Nanobody design against a nuclear transport factor 2 family protein

The target is a nuclear transport factor 2 family protein from Flavobacteriaceae.

Target: MKFFASCALLIYTSLCFAQGPAKPISDEILESIKKDVWIPFMEAYDQLDSQKIKSIHTKDIVRQMVDQNKIETGENYLENFGGFLASVKDHGNKLGIAFAILNTAINETEDVAIQTGYYQLSSQNEGDPSLIVRGYGYFNVGLRKENGTWKIWMDSDKHTDISEDDFNNCEIIYKL

Starting nanobody, numbered sequentially: EVQLVESGGGLVQAGGSLRLSCVASGIDSSDYYMAWYRQPPGNERDWVATIFRWLTLYADSVKGRFTVSRDNAKNTLYLQMNSLEPEDTATYYCWDEKHKIWGQGTLVTVSS

Modelled complex:
């Protein structure tokens, strides 16, 4: 098994010399998370669907606000997130989001996972001919199964200054 | 007590600039959806700009001239308004979606 981002972790100096090969995450697990979380996430942005974005999170979701050393939990966070999508719809704008998955870690019983990666965020004002890429973020999400379905249990992200080429050269990219 | 207080309005000549501030107290408004609206005299309140996390969105009438930003340390939302036109004359309000509250407004008058 090859480390897949050990050289990419060179940036923070997590070099592969101290690690043996990691066990690959099964394609079945990655596809189940993609189906339950990332596809609906992208659809919620594409459709501006507040209920869909809320539904992919656990009720006890923990949102980490990295630059403020604070957390927000539960319904308050989800209503704010859903309200944002509803307002974009009300104003006649459009959104798009795409994801690159960099790392996946999973527990022994395969019902809790952590994924890190990038997202590409796009928007379109009424006068724009198409969606325009507005920038990129780096995310870290905690995932767990609830009744057989993967949901986001913990979420944090921040703006990042990667290029479009950096994003497009990632091994795993999800886009609609 | 939860409050939004706008400031920075005033009289300015066409082509000029103003920076509006909206200070939130009693709430933590960072990371949340917030917006600027404006109400021209005798008209309804119109959306101007939105911020959610690091994403900003603008009404077509202000795109390229106005910039919304946020200072989380000061719990303050800003609207930088450049290349002002008489049609920008309005009372400007900030909005907090989570708490469904408006500020009191700050009047901007752009003279030709």
């Amino acid at each position: 098994m090859k480390f897949f981002a050990s050289c990419a972790l060179l940036i923070y100096t997590s070099l592969c010399f101290a690690q043996g090969p990691a066990k690959p995450i099964s394609d079945e697990i990655l596809e189940s998370i993609k189906k339950d979380v990332w596809i609906p996430f992208m659809e919620a942005y594409d459709q501006l669907d507040s209920q869909k974005i809320k539904s992919i999170h656990t009720k006890d979701i923990v949102r980490q606000m990295v630059d403020q050393n604070k957390i927000e939990t539960g319904e308050n966070y989800l209503e704010n997130f859903g309200g944002f999508l509803a307002s974009v719809k009300d104003h006649g704008n459009k959104l798009g989001i795409a994801f690159a998955i960099l790392n996946t870690a999973i527990n022994e019983t395969e019902d809790v996972a952590i994924q890190t990666g990038y997202y590409q965020l796009s928007s379109q004002n009424e006068g724009d001919p198409s969606l325009i890429v507005r920038g990129y973020g780096y995310f870290n999400v905690g995932l767990r199964k609830e009744n057989g379905t993967w949901k986001i249990w913990m979420d944090s992200d921040k703006h990042t200054d990667i290029s479009e080429d950096d994003f497009n050269n990632c091994e795993i990219i999800y886009k609609l | 007590e939860v409050q939004l207080v706008e400031s920075g309005g005033g009289l300015v000549q066409a082509g000029g600039s103003l920076r509006l501030s909206c200070v939130a107290s009693g709430i933590d408004s960072s990371d949340y959806y917030m917006a600027w609206y404006r109400q021209p005299p005798g008209n309804e309140r119109d959306w101007v700009a939105t911020i959610f996390r690091w994403l900003t969105l603008y009404a077509d009438s202000v795109k390229g001239r106005f910039t919304v930003s946020r200072d989380n340390a000061k719990n303050t939302l800003y609207l930088q308004m450049n290349s002002l036109e008489p049609e920008d004359t309005a009372t400007y309000y900030c909005w907090d979606e989570k708490h469904k509250i408006w500020g009191q407004g700050t009047l901007v008058t752009v003279s030709s």

All structures and binding effects here are computed predictions, not measurements.

1. Problem: With the starting binder as the reference, is S30K/L57F/Y58G an upgrade or a downgrade? Solution: A large predicted downgrade. In CDR2, F57 gains packing around target F84, V88 and L95, but G58 loses the backbone hydrogen bond to target N125. In CDR1, K30 loses serine's hydrogen bond to target Q68. These losses may outweigh the extra packing.

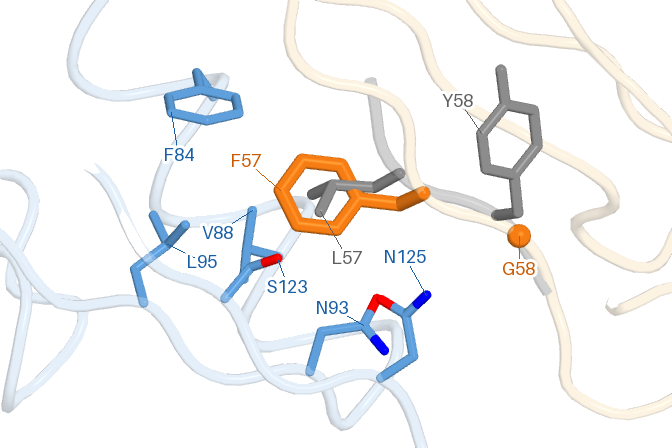
L57F and Y58G near target F84, V88 and N125, with old side chains gray, new ones orange and target residues blue. These views use one predicted model apiece and draw its polar contacts as dashes; the text follows the consensus of the predictions, so the two can differ.

2. Problem: Does R53Y/W54Y/L55F improve or worsen binding? Solution: It is predicted to worsen it greatly. In the reference CDR2, R53 forms a salt bridge with target D157, W54 hydrogen-bonds to target Y119, and L55 rests against target L121. The variant cannot be placed reliably, so its contacts are unknown.

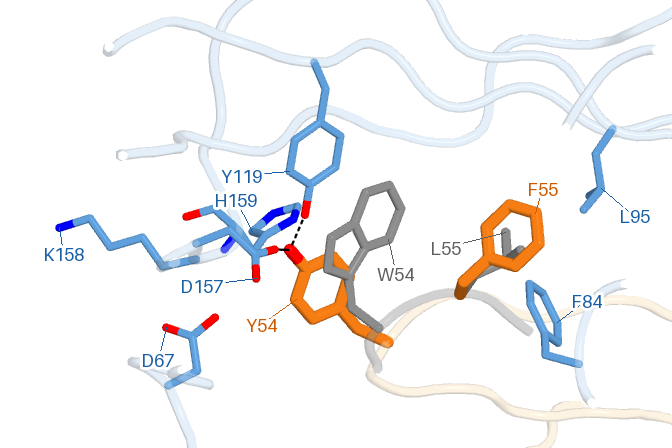
W54Y and L55F near target F84, Y119 and H159.

3. Problem: Does D31I/W54K/L57M bind less or more avidly than the reference? Solution: Far less avidly, as modelled, with no dependable pose. Isoleucine cannot keep D31's salt bridge to target R63, and lysine lacks the broad ring that W54 lays against target Y119 and H159. Either loss could contribute.

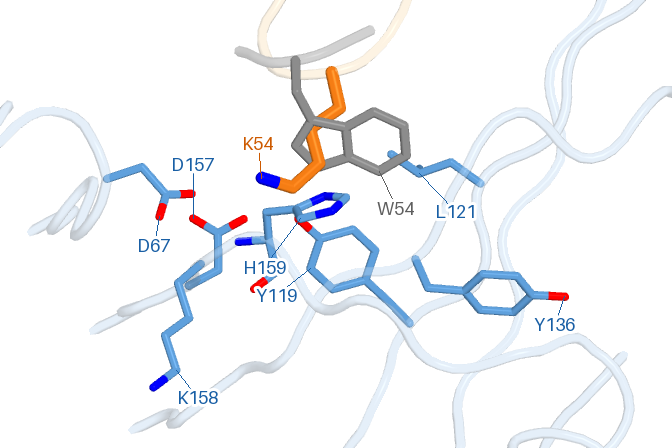
W54K near target Y119, L121 and H159.

4. Problem: How is binding affected by L55W/L57R/K98R? Solution: Very negatively, in the prediction. The CDR2 leucines lie by target F84, where extra bulk or charge may fit poorly, while K98 in CDR3 pairs with target E72. The variant's placement is too uncertain to reveal a cause.

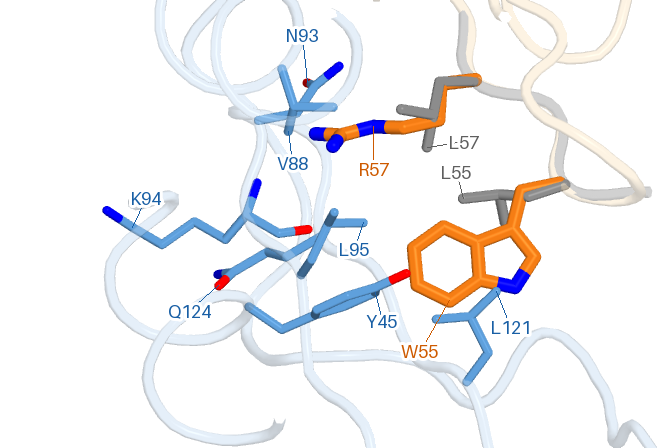
L55W and L57R, laid onto the earlier design's pose, near target V88, L95 and L121.

5. Problem: What is the expected affinity change for Y33W? Solution: An increase. This CDR1 residue gives up its hydrogen bond to target S87 but extends its packing from target F84 and S87 to N80 and G83. The larger ring probably covers this helix better. The variant becomes the reference.

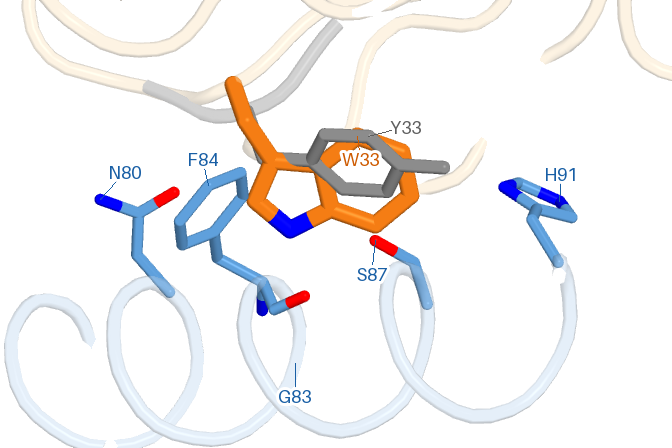
Y33W near target N80, G83, F84 and S87.

6. Problem: Does D31S/F52H/K98D help or hurt? Solution: It helps predicted binding. S31 drops the salt bridge to target R63, and H52 in CDR2 keeps target F84 while releasing F81. Reversing the charge at binder position 98 switches its partner from target E72 to K70. No single change can be credited, and all three enter the reference.

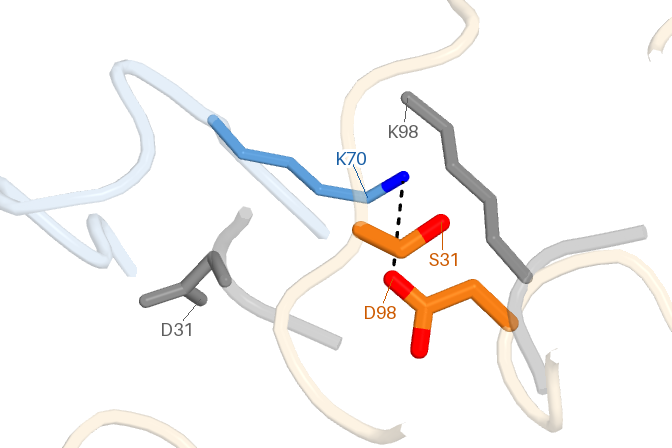
D31S and K98D near target K70, with the old binder laid onto the new pose.

7. Problem: Is L57R/D98L/K100H an upgrade or a downgrade? Solution: A steep computed downgrade, and the binder sits differently. R57 contacts target H91 instead of F84. In CDR3, L98 loses the salt bridge to target K70, and H100 finds no lasting partner. Losing both a nonpolar contact and a charge pair may unsettle the pose.

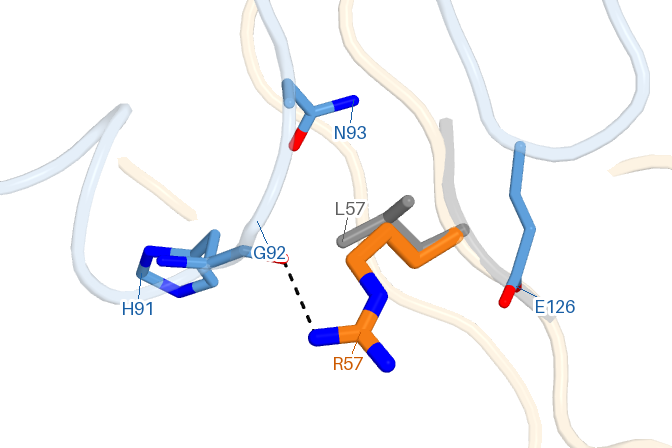
L57R near target H91 and N93, with the old binder laid onto the new pose.

8. Problem: Does Y32V improve or worsen binding? Solution: It worsens modelled binding. Y32 in CDR1 spans target M65, Q68, K70 and E72 and hydrogen-bonds to E72 and N80. Valine retains only target M65, suggesting that this partly polar surface needs tyrosine's reach and hydroxyl.

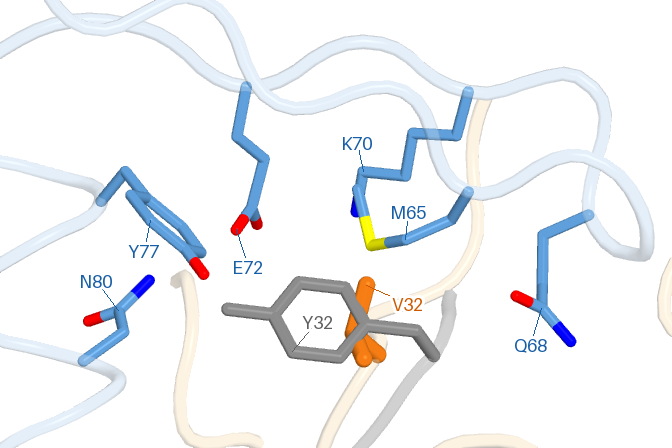
Y32V near target M65, E72 and N80.

9. Problem: Does W33L/H52W/R53N bind less or more avidly? Solution: Less avidly, by prediction. L33 keeps target F84 but loses N80 and G83, and N53 replaces the salt bridge to target D157 with a hydrogen bond. W52 adds contact with target F81, apparently too little to compensate.

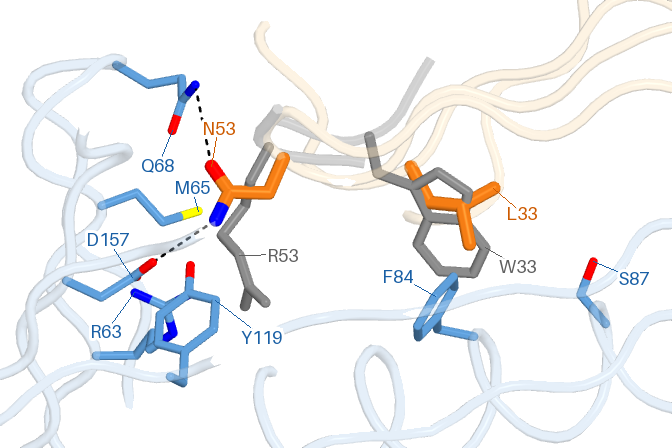
R53N and W33L near target R63, F84 and D157.

10. Problem: How is binding affected by Y32R/H52F/H99L? Solution: Very negatively, as computed. R32 holds none of tyrosine's contacts. F52 meets target F84 as histidine does, and L99 in CDR3 loses only a glancing touch on target K70. Given step 8, losing Y32 is the likeliest cause.

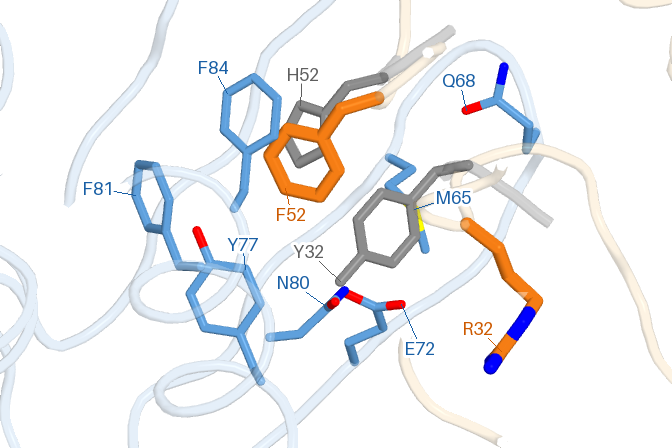
Y32R and H52F near target M65, E72 and F84.

11. Problem: What is the expected affinity change for S30L/R53G/E97G? Solution: An increase. L30 adds a backbone hydrogen bond to target Q68, and G97 in CDR3 grazes target N80. G53 forfeits the salt bridge to target D157 but removes a positive charge beside target R63, which now hydrogen-bonds to binder Y32. Reduced repulsion may contribute, but cannot guarantee a gain, since steps 2 and 9 also remove that charge. All three changes join the reference.

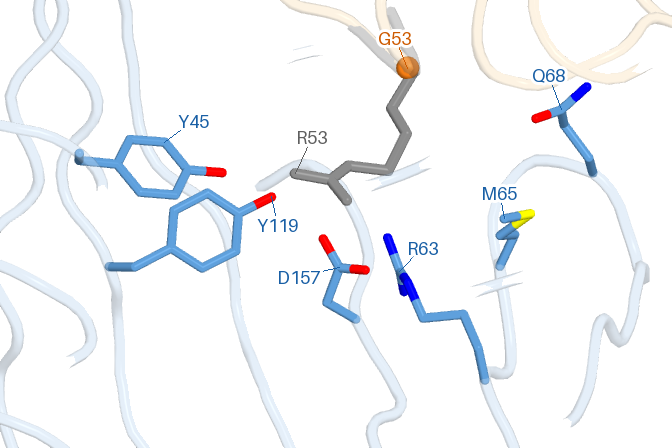
R53G near target R63, M65 and D157.

12. Problem: Does L55F help or hurt? Solution: Neither, in the prediction. Phenylalanine keeps target L121 and R134 and adds F84 and L95, but binder W54 loses its contact with target R134. The gains and losses may cancel, and the reference keeps L55.

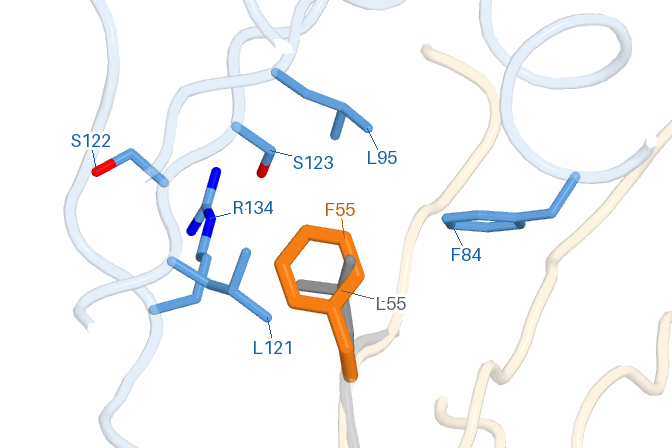
L55F near target F84, L95, L121 and R134.

13. Problem: Is S29A/L57R/D98S an upgrade or a downgrade? Solution: A predicted downgrade. A29 in CDR1 stays peripheral, and S98 only brushes target N80, against which D98 rests. R57 gains a hydrogen bond to target N93 but leaves F84, while binder L30 loses its backbone hydrogen bonds. Arginine may suit leucine's nonpolar site poorly.

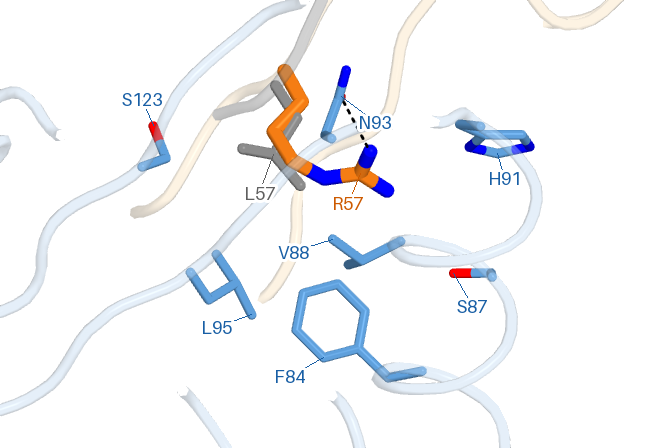
L57R near target F84, V88 and N93.

14. Problem: Does D98E improve or worsen binding? Solution: Neither; it looks neutral as modelled. The longer acid reaches target K70 for a salt bridge but remains near the negative target E72, so repulsion may offset attraction. D98 stays.

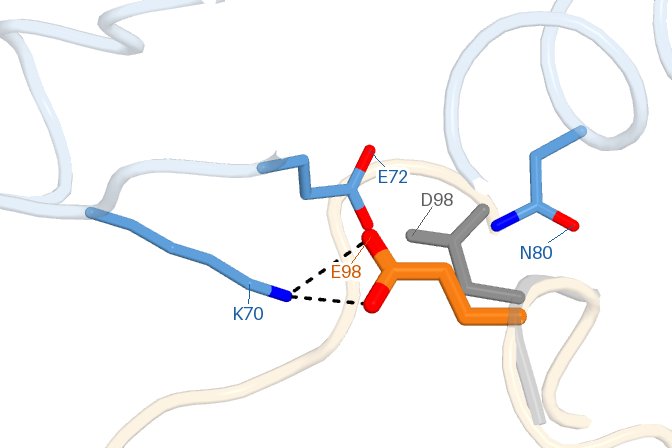
D98E near target K70, E72 and N80.

15. Problem: Does K100T bind less or more avidly? Solution: About equally avidly, by prediction. Threonine loses lysine's hydrogen bond to target N80, which therefore seems to contribute little. The reference is unchanged.

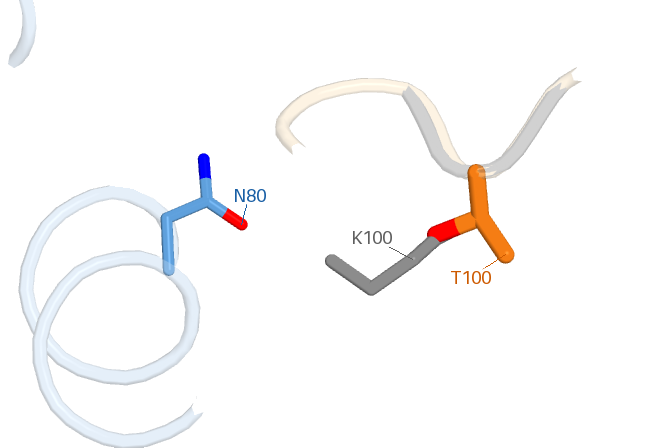
K100T near target N80.

16. Problem: How is binding affected by W33M/W54Y/D98S? Solution: Negatively, as computed. M33 keeps target F84 but loses G83 and S87. Y54 hydrogen-bonds to the backbone of target Y136 instead of to Y119, and loses R134. S98 gains a hydrogen bond to target N80, which probably cannot make up for two broad tryptophan rings.

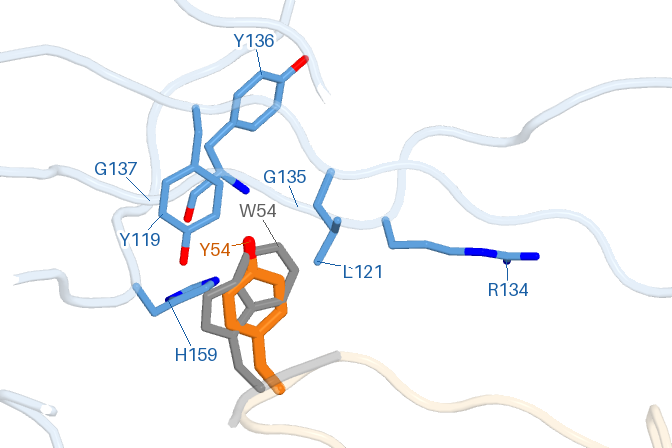
W54Y near target Y119, R134 and Y136.

17. Problem: What is the expected affinity change for S31D? Solution: None to speak of. Aspartate turns a faint contact with target K70 into a salt bridge, but binder L30 loses its backbone hydrogen bonds to target Q68 and K70. The exchange appears even, and S31 stays.

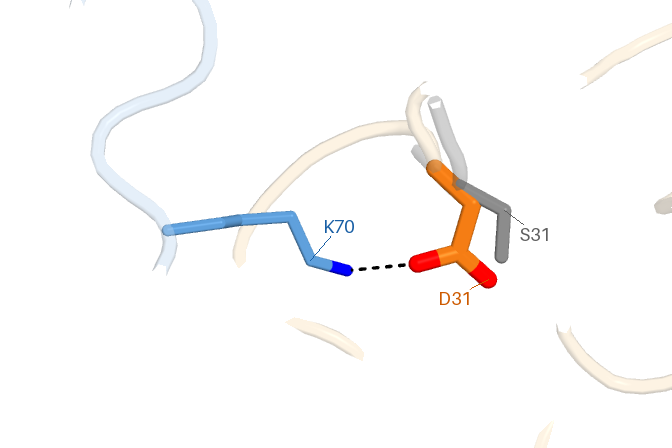
S31D near target K70.

The best design comes from step 11 and is predicted to bind far better than the start, with a confidently modelled interface. It carries S30L, D31S, Y33W, F52H, R53G, E97G and K98D.

Final nanobody: EVQLVESGGGLVQAGGSLRLSCVASGIDSLSYWMAWYRQPPGNERDWVATIHGWLTLYADSVKGRFTVSRDNAKNTLYLQMNSLEPEDTATYYCWDGDHKIWGQGTLVTVSS

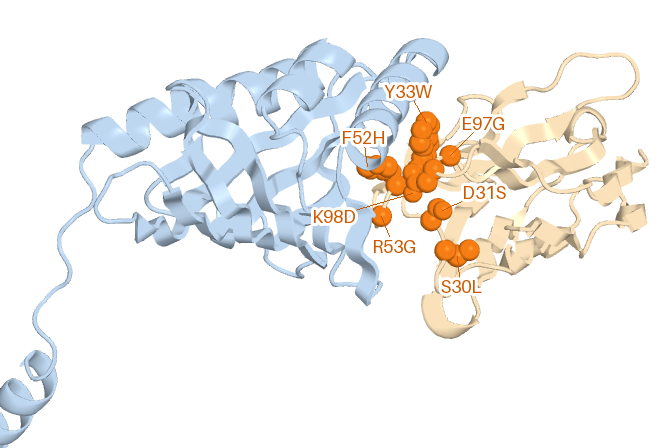
The final complex, with the target pale blue, the binder pale orange and side chains that differ from the start as orange spheres.

The predictions favor large aromatic side chains at three binder positions: Y32 against target R63 and M65, W33 on the target helix at G83, F84 and S87, and W54 on the target strands around Y119, L121 and H159. Single changes support the first two, whereas W54 is only ever replaced alongside other residues.

Around these, the predictions favor leucine or phenylalanine at binder position 55 and leucine at 57, beside target F84 and V88. Binder L30, H52 and G53 belong to favorable combinations, though their separate effects are unknown, and either acid serves at 98. The changes to avoid are those that shrink or remove the three aromatic side chains and, less certainly, arginine at 57. An extra salt bridge to target K70 brings no predicted gain by itself.